The starting design is a 66-residue minibinder that lays two helices against a bacterial SCP2 domain-containing protein.

Target sequence: MPVAEIFDKMKSNFNSDAASDLDLVFQFNIEDADNYYLVIKDGNCDLTQGDHDDPSVTLIMDSSTLQGIVTGEVDGMQAFMAGNLKAEGDMMLATKLGELFSMG

Starting binder sequence: MSARERARRILRRQEENIRIFEEMLRRAEEEAESEEDEERVEFLRKGLFILRVLHMITPIVNKDNN

The predicted pose of the binder on its target:
Amino acid sequence: MPVAEIFDKMKSNFNSDAASDLDLVFQFNIEDADNYYLVIKDGNCDLTQGDHDDPSVTLIMDSSTLQGIVTGEVDGMQAFMAGNLKAEGDMMLATKLGELFSMG
Amino acid sequence: MSARERARRILRRQEENIRIFEEMLRRAEEEAESEEDEERVEFLRKGLFILRVLHMITPIVNKDNN
């Protein structure tokens, strides 16, 4: 599954009810492909290809790692321990991300 | 094995990994006294955050929309 399709599916299944009071930007840095960011504001989710100037949280991984995790070919815990998954930014906002997608 | 059953197995493995990190973090927070201990706590927090994001993404991208 191409990385662009993964992000398209994320946008399609966004739960706007949980996001009504959120104002944040998630940057996804895909080391060997195009980067994407999600702007979540006022119950809306806007997916854009590229780099945001001031993301709230940045997730860093390569395309094979992202693809492998969602297909089950790569174990996420092992990938994180090996340094193949990284995160930067405000980790307190991480809880809000969980609410946005898990209510879907 | 069906696609739904395969996705369920993936999600169960991810849930197990999350529980492992949750327990490691709980113990690390209880025992943290030094700056090195706090760095380990932050490492585990980042790991748990990433695992939760990936766990939320996996069913979304594996949803049978077709």

The binder's second helix supplies most of the interface. Its Phe43, Phe49, Ile50, Val53, Leu54, Ile57, Ile60 and Val61 form a greasy stripe along a largely hydrophobic target surface. From the first helix, Ile20 and Phe21 lean on the target's Met77, while Arg13 makes a salt bridge and Asn17 a hydrogen bond to the target's Asp75.

Each mutant is made from the running best, initially this design, and compared with it. All structures and outcomes here are computed predictions, not measurements.

## Arg45Ala

Arg45Ala leaves predicted binding about the same. This second-helix position has no steady contact with the target as either arginine or alanine. Farther along, backbone hydrogen bonds to the target's Lys9 and Asn13 drop out and binder Ile60 picks up Lys9, with little net effect. The starting design stays the running best.

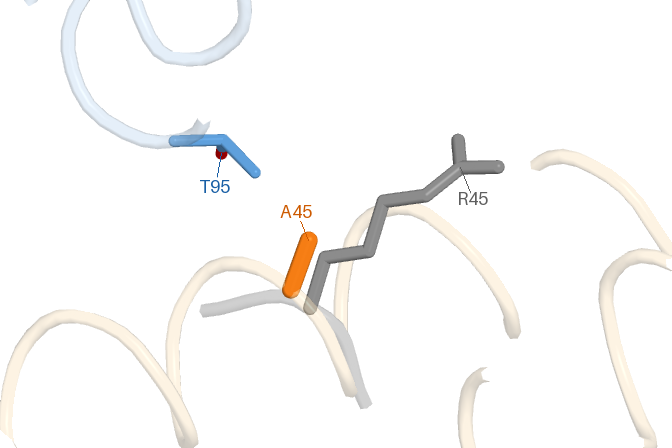
Arg45Ala with the target's Thr95, showing the old side chain in gray, the new one in orange and the target in blue. These views use one predicted model apiece and draw its polar contacts as dashes; some don't hold up in repeat predictions, and the text doesn't count them.

## Met56Ala/Val61Leu

The double mutant Met56Ala/Val61Leu is a poorer predicted binder and is set aside. Alanine at 56 still touches the target's Phe101, as methionine did. The bigger change is at 61, where valine nestled among the target's Met1, Ile6 and Val70 and made a backbone hydrogen bond to Lys9. Leucine trades all of these for Met10. It may be too long for that niche, though the two mutations cannot be separated here.

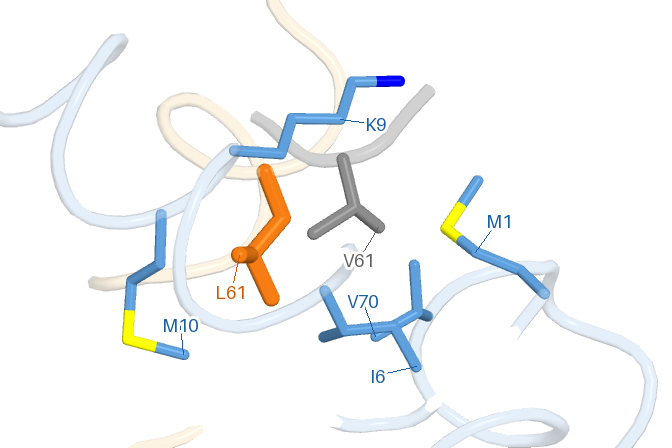
Val61Leu with the target's Met1, Ile6, Lys9, Met10 and Val70.

## Phe21Asp/Gly47Ser

Phe21Asp/Gly47Ser is predicted to impair binding severely, and neither mutation is kept. The mutant cannot be placed reliably on the target, so only the old contacts offer clues. Binder Phe21 lay against the target's Met77 and Phe80, and Gly47, on the second helix, grazed Phe80. Aspartate would bring a charge into this oily patch, and serine would add a polar side chain where space may be tight. Either could be responsible.

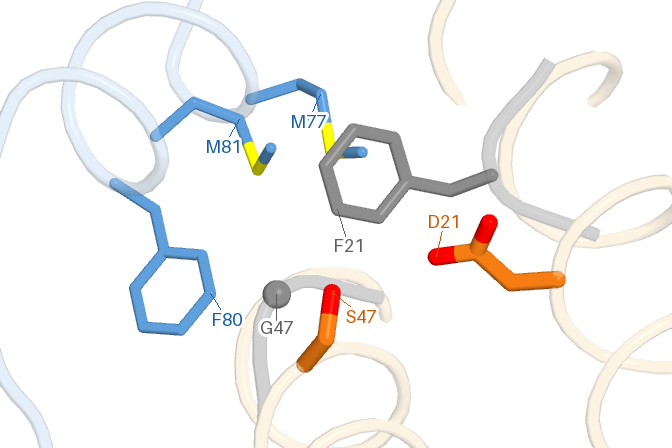
Phe21Asp/Gly47Ser with the target's Met77, Phe80 and Met81.

## Phe21Met/Asn62His

Phe21Met/Asn62His outperforms the starting design in silico and becomes the running best. Methionine at 21 keeps the target's Met77 and Phe80 and also reaches Met81, perhaps because a flexible chain follows this surface more easily than a rigid ring. At the end of the second helix, histidine at 62 preserves asparagine's hydrogen bond to the backbone of target Val70.

The gain comes despite the loss of backbone hydrogen bonds to the target's Lys9 and Asn13, and of binder Lys46's contact with Phe80. Broader packing at 21 is a plausible reason, but neither mutation is tested alone.

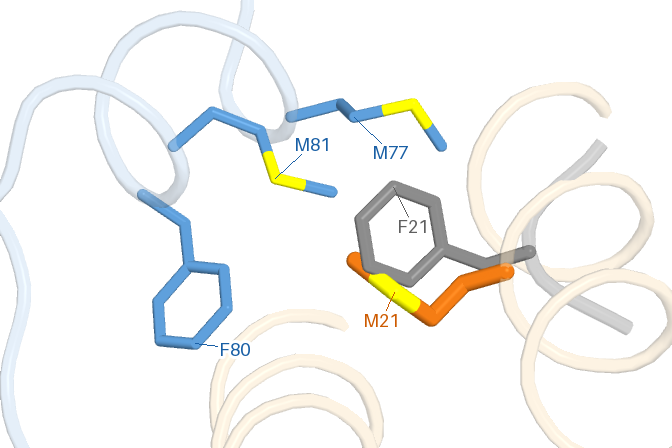
Phe21Met with the target's Met77, Phe80 and Met81.

## Asn66Leu

With Asn66Leu, predicted affinity is higher, and the mutation joins the running best. This is the binder's last residue, in a loop beyond the second helix. Neither the polar asparagine nor the hydrophobic leucine holds a lasting contact with the target, so the contacts do not explain the gain.

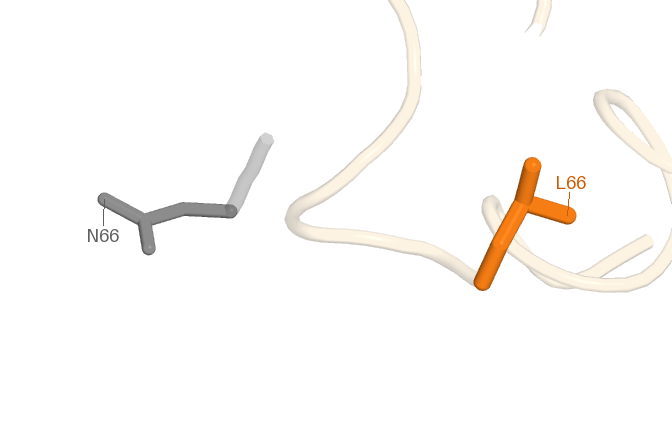
Asn66Leu, with the old binder laid onto the new pose and no target residue near enough to draw.

## His62Tyr

His62Tyr underperforms in silico, so histidine stays. Tyrosine keeps the hydrogen bond to the backbone of target Val70 and also packs against that residue, while binder Thr58 loses its own contact there. Elsewhere, binder Arg52 leaves the target's Gly98, Phe49 shifts from target Leu59 to Met91, and Ile60 regains a backbone hydrogen bond to target Asn13. The larger ring may nudge the whole helix into a less favorable seat.

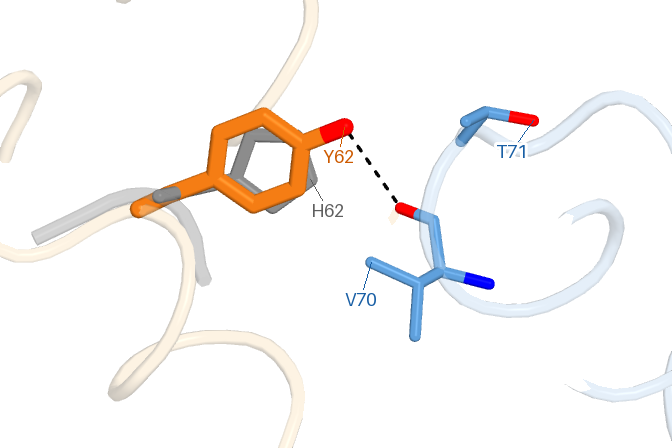
His62Tyr with the target's Val70 and Thr71.

## Gly47Asp

Gly47Asp is a far poorer predicted binder and is discarded. Glycine just brushes the target's Phe80, and with aspartate no trustworthy bound arrangement emerges. A likely reading is that having no side chain lets the helix lie close to the aromatic ring, whereas aspartate adds bulk and a charge that is costly to bury. Position 47 could therefore have contributed to the Phe21Asp/Gly47Ser result, although serine is a milder change.

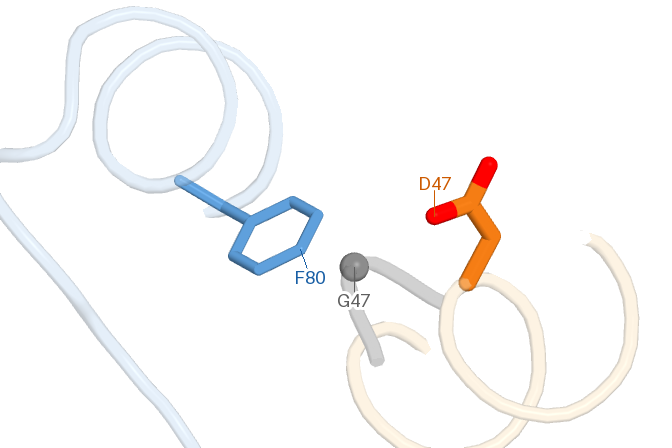
Gly47Asp with the target's Phe80.

## Phe43Tyr

Phe43Tyr makes no appreciable difference to predicted affinity. Both rings rest on the target's Phe80 and Met81, and the added hydroxyl appears to be tolerated without finding a useful partner. The running best keeps phenylalanine.

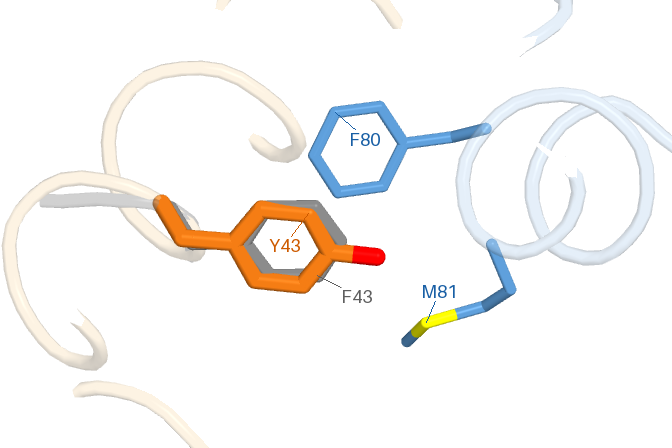
Phe43Tyr with the target's Phe80 and Met81.

## Gln14Ile/Phe43Ile

Predicted affinity is much lower for Gln14Ile/Phe43Ile, and the pair is dropped. On the first helix, Gln14 only skimmed the target's Ile69, and isoleucine there has no steady partner. At 43, isoleucine retains target Phe80 but loses Met81. Nearby packing loosens too, as binder Ile20 leaves the target's Met77 and binder Met21 leaves Phe80, although binder Phe49 gains Met91.

Since tyrosine is tolerated at 43, this patch may prefer a broad aromatic face to a short branched chain. The mutation at 14 could still share the blame.

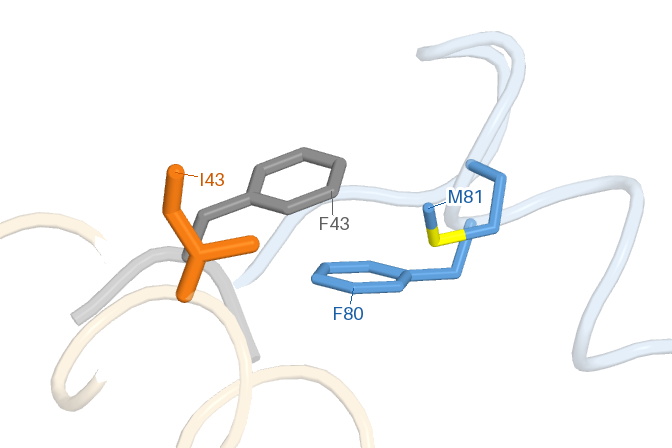
Phe43Ile with the target's Phe80 and Met81.

## Met24Trp

Met24Trp performs on a par with the running best in silico and is not carried forward. Methionine at this first-helix position makes only glancing contact with the target's Met81, while tryptophan settles against both Met77 and Met81. There seems to be room for a large ring here, but the extra contact brings no clear benefit.

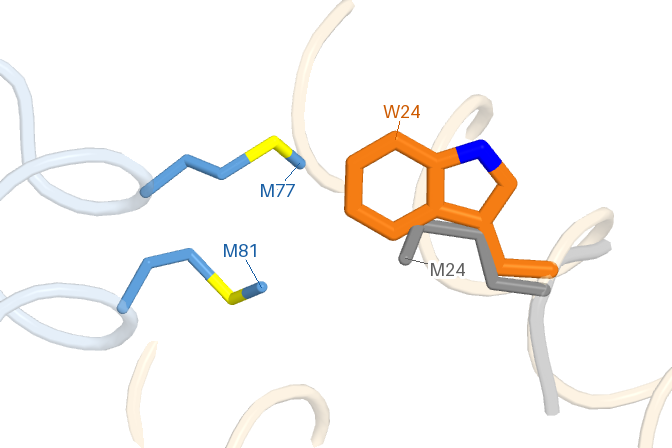
Met24Trp with the target's Met77 and Met81.

## Met56Gly

Met56Gly is predicted to improve binding and becomes the running best. In the preceding design, Met56 lies against the target's Phe14 and Phe101, whereas glycine scarcely reaches Phe101. Its neighbors find new partners: binder Val53 moves from the target's Leu59 to Phe26 and Phe101, and binder Leu54 gains Met61, while binder Phe49 gives up Leu59.

Glycine usually destabilizes a helix, but removing the side chain may let this one settle more snugly. Alanine, also small, appeared here in a poorer predicted binder, though Val61Leu may have masked its effect.

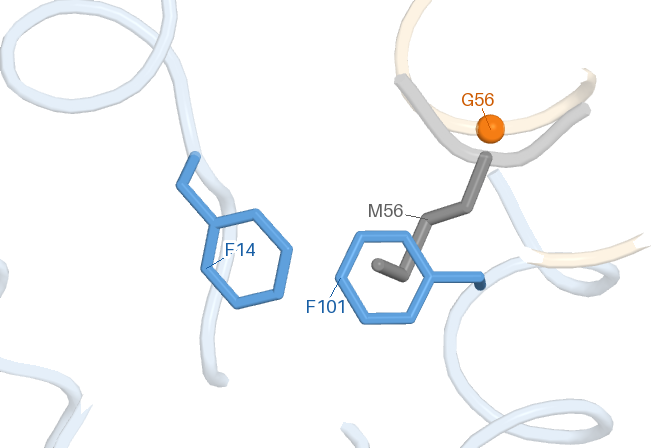
Met56Gly with the target's Phe14 and Phe101.

## Lys46Arg/Ile60Leu

Lys46Arg/Ile60Leu underperforms the running best in silico and is not kept. Arginine at 46, on the second helix, preserves lysine's hydrogen bond to the backbone of target Ala87 and its contact with Met91, but no longer packs against Ala87. Leucine at 60 swaps the target's Lys9 for Phe14 and adds a backbone hydrogen bond to Asn13. Meanwhile, binder Leu54 loses target Met61, Val61 loses target Val70, and Lys63 loses its hydrogen bond to target Asn13. These conservative mutations seem to unsettle a long stretch of helix, but this mutant alone cannot show which matters.

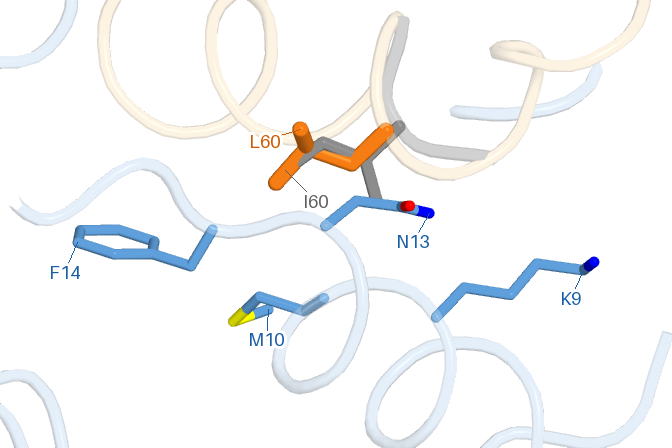
Ile60Leu with the target's Lys9, Met10, Asn13 and Phe14.

## Ile60Leu

On its own, Ile60Leu is predicted to impair binding, so isoleucine remains. Leucine again keeps the target's Met10 and Asn13, exchanges Lys9 for Phe14 and forms the backbone hydrogen bond to Asn13. Binder Leu54 again loses target Met61, though binder Met21 gains Met81. Leucine and isoleucine are the same size and differ in where they branch, so shape is the likely issue. This mutation may well account for the previous result.

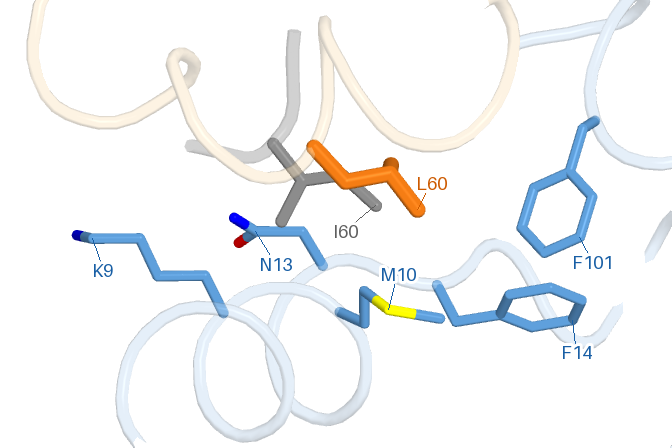
Ile60Leu with the target's Lys9, Met10, Asn13, Phe14 and Phe101.

## Lys46Arg

Lys46Arg alone leaves predicted affinity essentially unchanged, and lysine is retained. Both long, positively charged side chains hydrogen-bond to the backbone of target Ala87 and lie along Met91. Losing the packing against Ala87 seems to cost little, which further points to Ile60Leu as the liability in the double mutant.

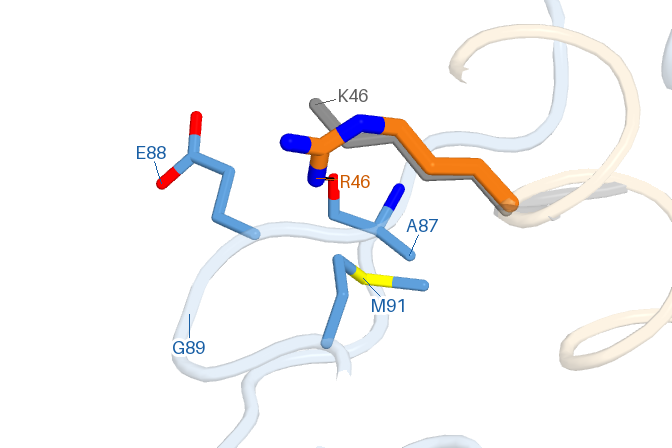
Lys46Arg with the target's Ala87, Glu88, Gly89 and Met91.

## Lys46Glu/Val53Ala

Lys46Glu/Val53Ala is a poorer predicted binder, leaving the running best as it is. Despite its reversed charge, Glu46 keeps a hydrogen bond to the backbone of target Ala87, still touches Ala87 and Met91, and adds Phe80. Alanine at 53 gives up the target's Phe26 and Phe101 for Leu97. Binder Phe49 gains target Leu59 and Met91, while binder Ile50 and Arg52 lose Leu59 and Gly98, respectively.

Alanine may underfill the space beside the target's aromatic rings, or glutamate may sit badly among hydrophobic neighbors. Neither effect is isolated.

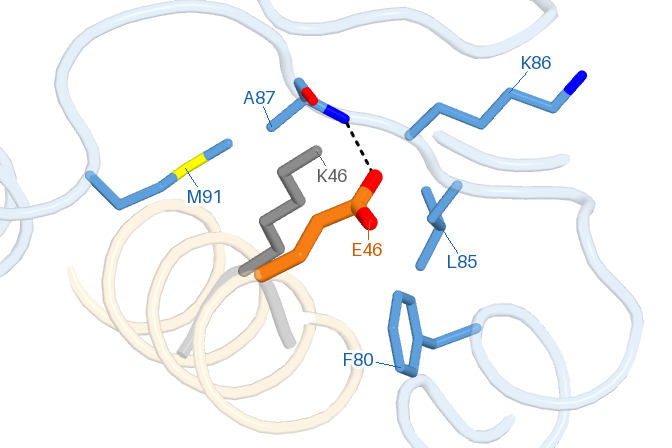
Lys46Glu with the target's Phe80, Leu85, Lys86, Ala87 and Met91.

## Arg40Tyr

Arg40Tyr roughly matches the running best in silico and is not adopted. Neither side chain at this second-helix position steadily engages the target, which fits the lack of effect from exchanging a charge for a ring.

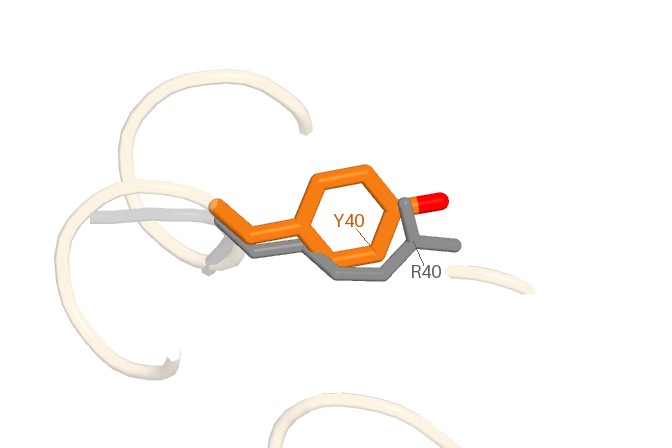
Arg40Tyr, with no target residue close enough to draw.

## The final design

The overall best is Phe21Met/Met56Gly/Asn62His/Asn66Leu. It is a far better predicted binder than the starting design, and its interface is modelled with confidence.

Final binder sequence: MSARERARRILRRQEENIRIMEEMLRRAEEEAESEEDEERVEFLRKGLFILRVLHGITPIVHKDNL

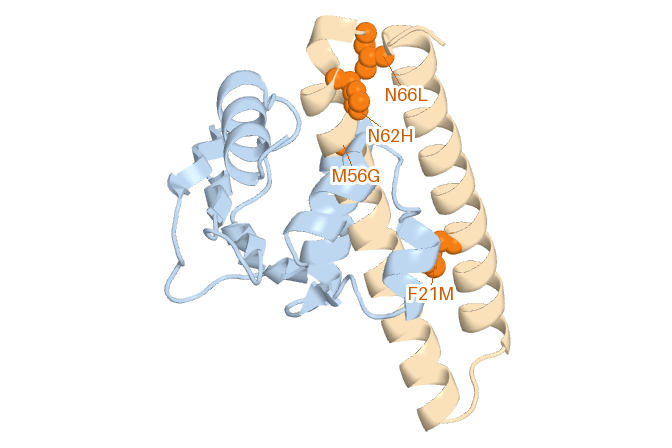
The whole final complex, with the target in pale blue, the binder in pale orange and the side chains that differ from the start as orange spheres.

The predictions favor a closely fitted hydrophobic stripe on the binder's second helix. Phe49 and Ile50 cover target strand residues including Val57, Leu59, Leu85 and Ala87. Binder Val53 and Ile57 meet the target's Phe26, Phe28 and Phe101, and binder Leu54 reaches Met61 and Ile69. Of these binder positions only 53 is varied, so the case for the others rests on their contacts. Glycine is favored over methionine at 56, and isoleucine over leucine at 60. Valine looks worth keeping at 53 and 61, though that evidence comes from double mutants.

Around the target's Met77, Phe80 and Met81, the predictions favor a hydrophobic residue such as methionine at binder position 21, an aromatic ring at 43 and glycine at 47. Polar contacts border the stripe: binder Arg13 and Asn17 hold the target's Asp75, lysine or arginine at 46 bonds to the backbone of target Ala87, and histidine at 62 bonds to that of target Val70. Leucine at 66 is favored for no visible reason.

The changes to avoid, on these predictions, are aspartate beside the target's Phe80, a ring as large as tyrosine at binder position 62, and leucine in place of the β-branched side chain at 60 and probably at 61.